# Interface edits in a minibinder against the PTS nitrogen regulatory IIA component

The starting design was an 82-residue helical minibinder, modelled against the nitrogen regulatory IIA component of the bacterial PTS system. Its second helix lay across the site, supported by its first and fourth helices. All structures and effects were computed, and none was confirmed by experiment.

Target sequence: MIEQMLKPEYIINDVEIPSKTKEDAIKKISEICSEKQPLNEKELSKSFLKREKIDSTGFGNHIAIPHAKIKKLKSPMISIIRFKEEINWNSIDEKPVKVAIALVMPYSDEQNMHLKIISKFARNLVNEDFLNKLIKEKDSKKLYKYIIEKLGE

Starting design: DIKEIIKIVERLLKILRDDSKNRDSKRIAFLLLEIIIEDAEESGLDKDPDMKKALEEYKELREENPEEFEEVMRVMEEVIFR

Predicted structure:
Amino acid sequence: MIEQMLKPEYIINDVEIPSKTKEDAIKKISEICSEKQPLNEKELSKSFLKREKIDSTGFGNHIAIPHAKIKKLKSPMISIIRFKEEINWNSIDEKPVKVAIALVMPYSDEQNMHLKIISKFARNLVNEDFLNKLIKEKDSKKLYKYIIEKLGE
Amino acid sequence: DIKEIIKIVERLLKILRDDSKNRDSKRIAFLLLEIIIEDAEESGLDKDPDMKKALEEYKELREENPEEFEEVMRVMEEVIFR
């Protein structure tokens, strides 16, 4: 499942968001994802923002898991975006966000795939070693292998 | 710190009580609460009187939303047991 959605080239480091706002971060994430797959960037940005308006996807420990549903998606996608400077995300623990784990899902949520992915990540975010690796491991290939080892089937 | 954890629990409970929140938001709140509770029980934090009060409120909300809670538990079981 996660092995099919995440790739080393979907892990992007040192992303700059001068405003340090989640809205601008989401717009940049949408741009990045659209460069990696044929996606409608504006549709993706609107979908992320629509979800964010309900309540924050900043689920604690400096991690956000923004998620979007879009039509005619060829392949579900997980992208890990590590910001150069912390982002104001109005997270549930009031801490700024250092890493966004962006989920791009098919519009039809027949299998609750995004909830399964969120559960896998959230369960591991209480693990200090996993959290440190996610925040601090700058080698995207090493981070990819670590995540697949911990969260893969 | 237990005071910070209790604040997070209370915020998640507020999401569950808020009728303006959609199904996705409430399902994620249930999911995060179950993870926090499991961690709190392992650490003995569930013995704190303020935490006990918050957990009792959560128990009532689970009983008021049994279908949504069961769906979240099914998702979490699939993640654990494959």

On binder helix 2, D24 engaged target R51, H67 and H114, while I28, L31, L32 and I35 covered a surface that included target F59, I118, S119 and A122. Helix 1 rested on the target loop around I92, and helix 4 ran beside target L115, K116 and K120. Each variant was built from, and compared with, the best design so far, called the incumbent.

## N22F/R82G

Both edits lay in binder loops, where N22 touched target I54 and R82 hydrogen-bonded to the backbone of target E153. Predicted affinity fell. F22 still met I54, but G82 made no lasting contact. Losing the terminal interaction may have mattered, although the edits were not separated.

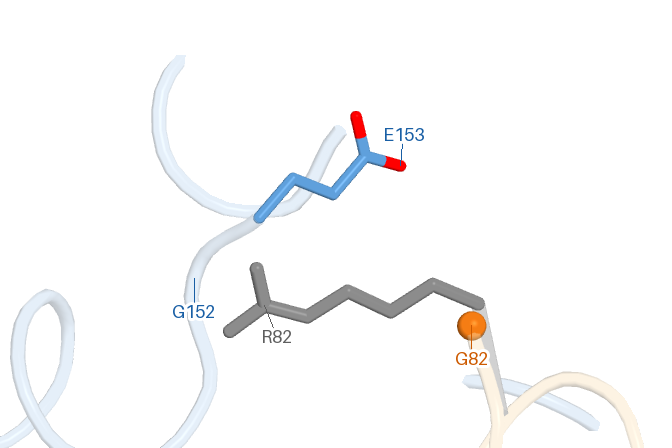
R82G near target G152 and E153, with the old side chain in gray, the new one in orange and target residues in blue. These views use one predicted model apiece and draw its polar contacts as dashes; only those that persist from model to model count as bonds in the text.

## R11I/E38Y

Binder R11, on helix 1, bonded to the backbone of target I92 and formed a salt bridge with E94; binder E38, on helix 2, paired with target R123. The fall in predicted affinity was large. The variant could not be placed reliably, so its contacts were unknown. Removing charge pairs on separate helices was a plausible cause.

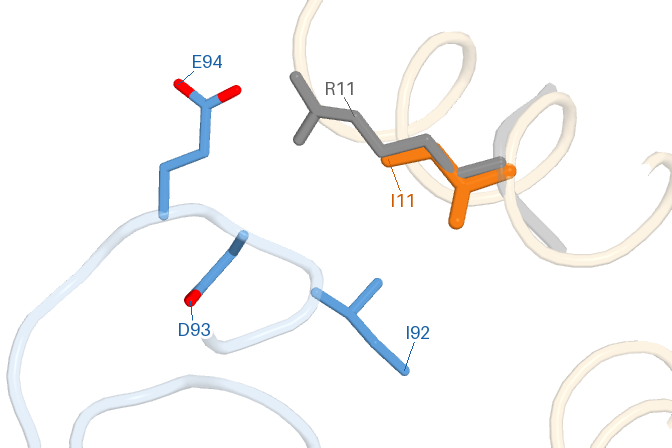
R11I beside target I92, D93 and E94.

## I28F

Binder I28 sat against target F59 and I118. With phenylalanine there, predicted affinity fell sharply. The ring met T57 and I118, and binder D24 exchanged target R51 and H67 for K69. The bulkier residue probably disturbed the polar network one helical turn away.

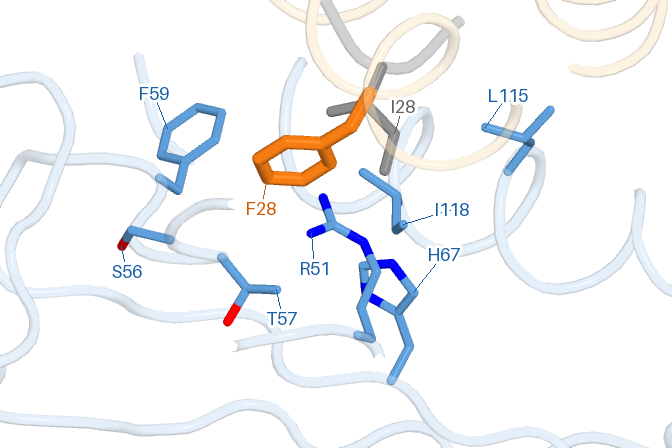
I28F among target T57, F59, H67 and I118.

## S25G/R27Y

On helix 2, S25 hydrogen-bonded to target D55, and R27 bonded to target N112 while lying along L115. Predicted affinity dropped steeply. G25 only grazed the target, Y27 kept just the L115 contact, and binder D24 lost R51 and H67. The missing hydrogen bonds, or glycine's poor helix propensity, could have contributed.

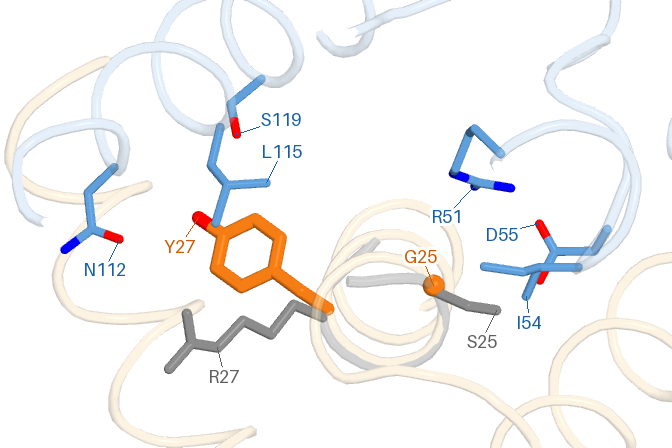
S25G and R27Y with target R51, D55, N112 and L115.

## V79T

V79, on binder helix 4, lay against target K116 and K120. Predicted affinity rose, and this variant became the incumbent. T79 retained those neighbours and added a hydrogen bond to target S119. Threonine has nearly the shape of valine, so it likely supplied a useful hydroxyl without upsetting the fit.

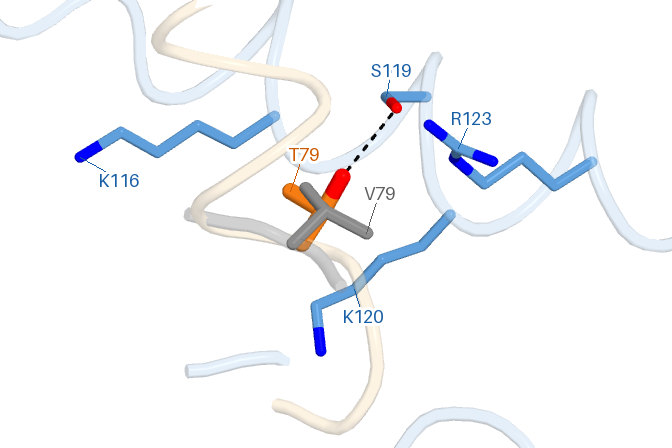
V79T beside target K116, S119 and K120.

## R27Y

Binder R27, the partner of target N112 and L115, was now replaced alone. A large fall in predicted affinity followed. Tyrosine stayed on L115 without bonding to N112, and binder D24 again lost R51 and H67. This edit was therefore costly even without S25G, perhaps because a rigid ring could not reproduce arginine's flexible reach.

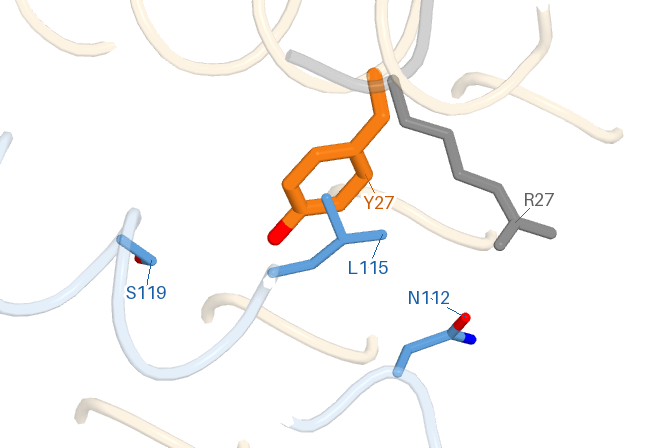
R27Y with target N112, L115 and S119.

## R82Q

In the incumbent, the binder's terminal R82 no longer held a persistent target contact. Glutamine left predicted affinity about the same. It brushed target K120 and L151 through E153, apparently too lightly to matter, and was not retained.

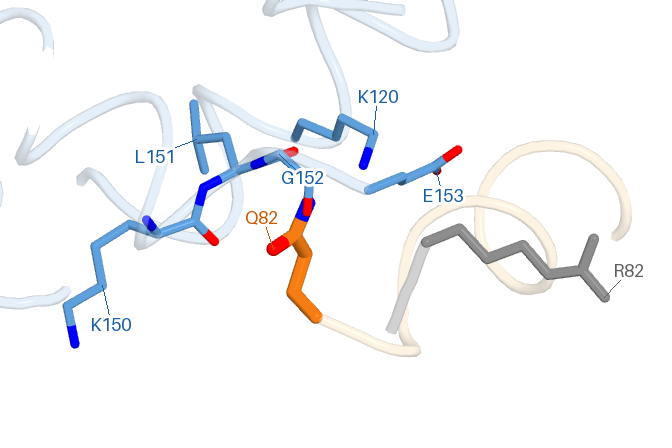
R82Q near target K120, L151, G152 and E153, with the old binder laid onto the new pose.

## I8K/D39F

I8, on binder helix 1, contacted target I92 and D93, whereas D39, on helix 2, had no regular partner. Predicted affinity was essentially unchanged, and the incumbent stayed. K8 kept the same neighbours, and F39 did not engage the target. Binder R11 traded its bonds with target E94 and the I92 backbone for the N90 and S91 backbones, possibly an even exchange.

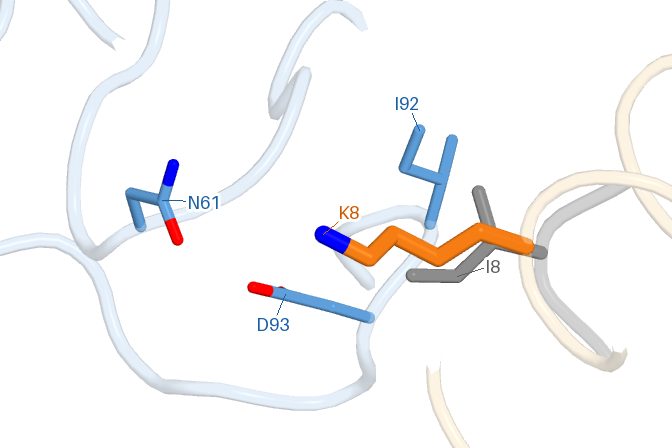
I8K beside target N61, I92 and D93.

## R11N

Binder R11 held the backbone of target I92 and the charged side chain of E94. Shortening it to asparagine lowered predicted affinity. N11 preserved the backbone bond but not the salt bridge, and a new pairing of binder E4 with target K95 evidently did not compensate. Arginine's length and charge both seemed useful along this acidic loop.

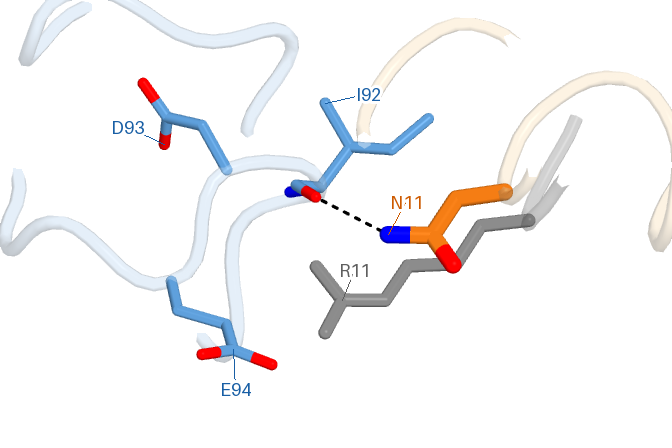
R11N next to target I92, D93 and E94.

## D24E/S25R

Binder D24 formed a salt bridge with target R51 and hydrogen bonds to H67 and H114, while S25 bonded to target D55. Predicted affinity fell far below the incumbent's. E24 kept only H114. R25 paired with D55, but binder K21 lost its bonds to I54 and D55. The longer side chains probably overfilled a region suited to short ones, though their separate effects were unresolved.

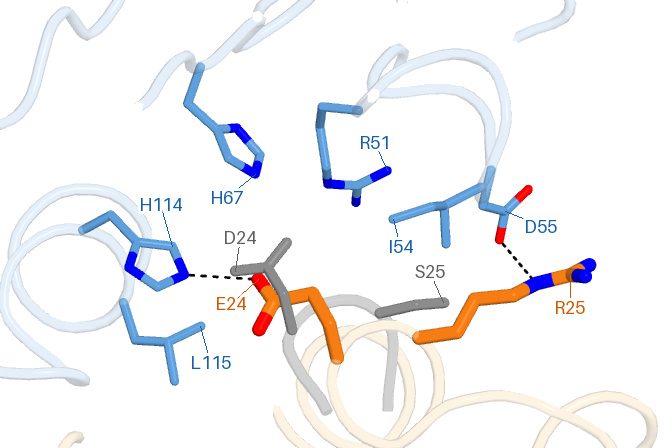
D24E and S25R among target R51, D55, H67 and H114.

## I28L/E71N

Binder I28 contacted target F59 and I118, and E71, on helix 4, hydrogen-bonded to target N112. Together the edits reduced predicted affinity greatly. Both new residues kept those partners, yet binder D24 lost R51, H67 and H114 and turned to K69. Leucine's different branching may have shifted helix 2, but a cost from E71N could not be excluded.

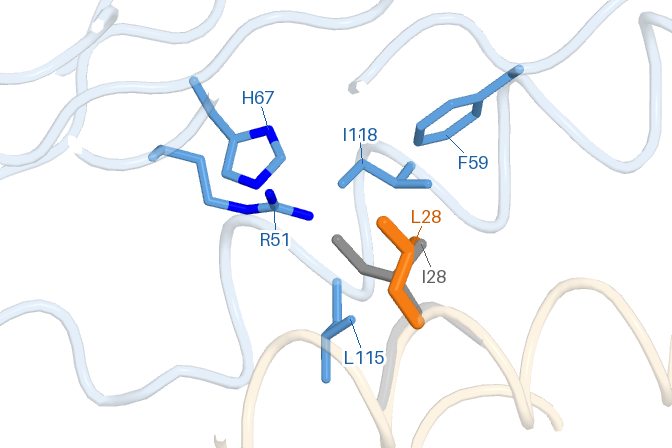
I28L with target R51, F59, H67 and I118.

## I8K/I80A

Binder I8 rested on target I92 and D93, and I80, on helix 4, only skimmed target R123. Predicted affinity rose, so both edits joined V79T in the incumbent. K8 and A80 made much the same contacts as their predecessors, while binder R11 again left E94 for the N90 and S91 backbones. Lysine may suit the acidic loop, but I8K had brought no gain alongside D39F. The contacts did not explain the difference, and neither edit could be credited alone.

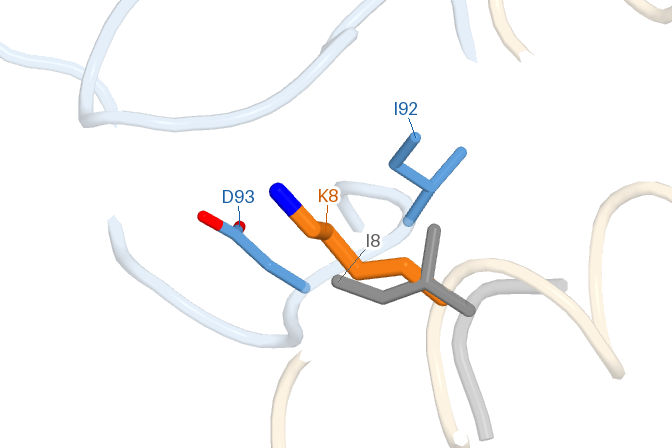
I8K against target I92 and D93.

## I28Y

Binder I28 still lay against target F59 and I118. Tyrosine caused a fall in predicted affinity. Y28 bonded to the T57 backbone and touched H67 and I118, while binder D24 once more gave up R51 and H67 for K69. That switch accompanied every replacement of I28, suggesting that isoleucine's shape helped keep D24 in place.

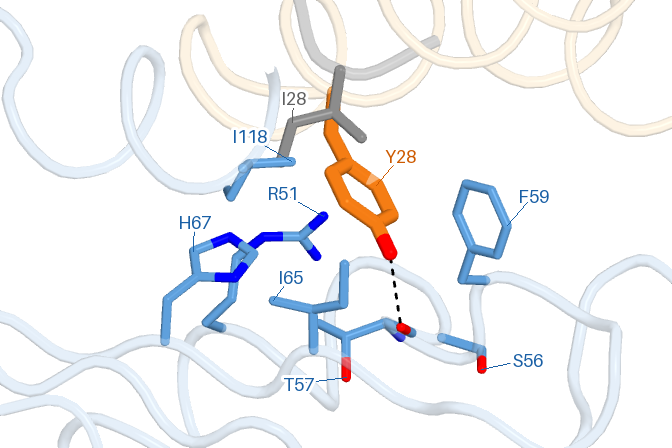
I28Y among target T57, F59, H67 and I118.

## E63K

E63, on binder helix 3, had no stable contact with the target. Reversing its charge made no appreciable difference to predicted affinity. K63 likewise found no partner, as expected away from the interface, and the edit was not kept.

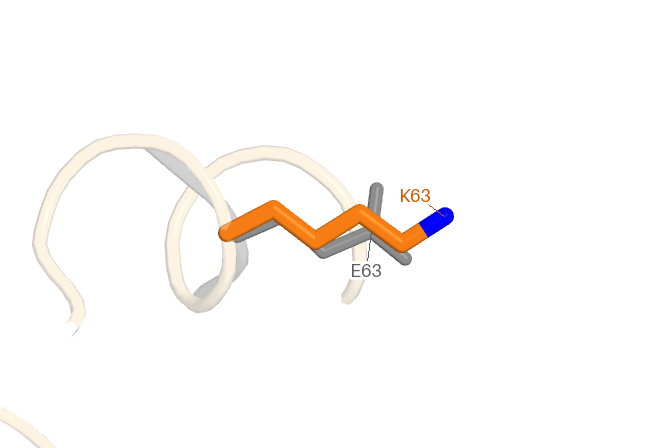
E63K, with no target residue close enough to be drawn.

## K3A

K3, near the start of binder helix 1, made no sustained target contact. Predicted affinity held level, leaving the incumbent in place. Alanine was equally unengaged, so this side chain probably contributed little to the interface.

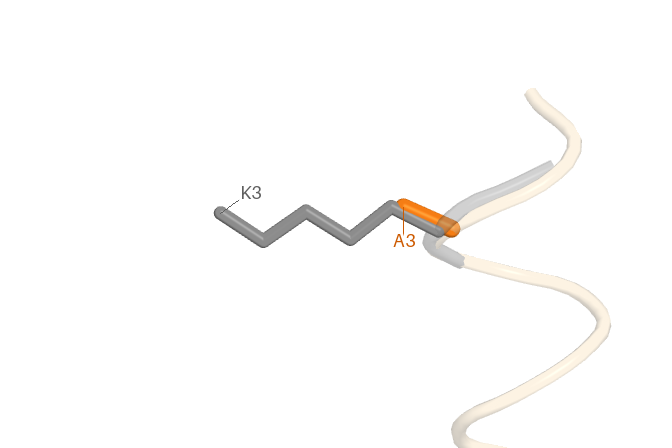
K3A, with no target residue near enough to appear.

## K8F/T79L

Binder K8 touched target I92 and D93, and T79 bonded to target S119 while contacting K116 and K120. Predicted affinity fell by a wide margin. F8 added a contact with F59, and binder R11 returned to E94; L79 retained only K120. Loss of the S119 bond was a likely contributor, given the V79T result, but K8F may also have been costly.

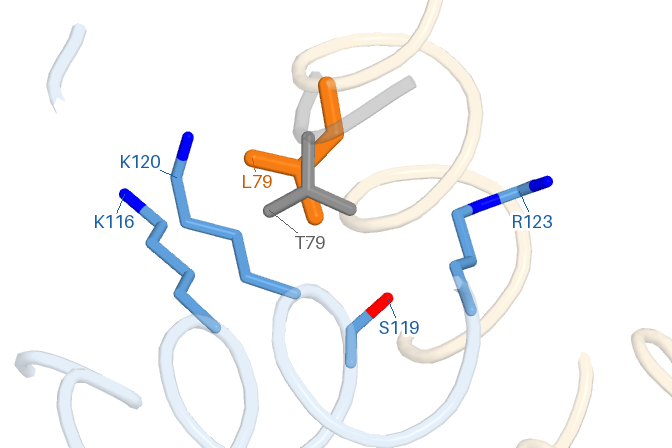
T79L beside target K116, S119 and K120.

## The final design: I8K/V79T/I80A

The best design carried I8K/V79T/I80A. Its predicted affinity exceeded that of the starting design, and its interface was modelled with confidence.

Final sequence: DIKEIIKKVERLLKILRDDSKNRDSKRIAFLLLEIIIEDAEESGLDKDPDMKKALEEYKELREENPEEFEEVMRVMEETAFR

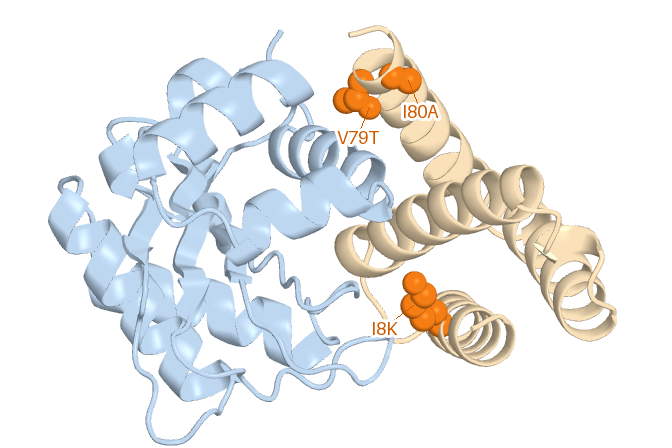
The whole final complex, with the target in pale blue, the binder in pale orange and side chains that differ from the start as orange spheres.

## What the predictions favored

The predictions favored a closely fitted helix 2: a short acid at binder position 24 for target R51, H67 and H114, a small hydrogen-bonding residue at 25 for D55, arginine at 27 for N112 and L115, and isoleucine at 28 for F59 and I118. Single edits supported the choices at 27 and 28, whereas 24 and 25 were changed only in combinations. Binder L31, L32 and I35 completed the hydrophobic face but were never varied.

On the flanks, the predictions preferred threonine at binder position 79, with its hydroxyl reaching target S119, and arginine at 11 along the target's N90 to E94 loop. Lysine at 8 and alanine at 80 were favored as a pair. Single edits at 3, 63 and 82 made little difference.

The changes to avoid were aromatic rings at 27 or 28, a shorter, uncharged residue at 11, and more generally anything that drew binder D24 away from target R51 and H67. Predicted affinity fell whenever those bonds were lost, even when new contacts formed elsewhere.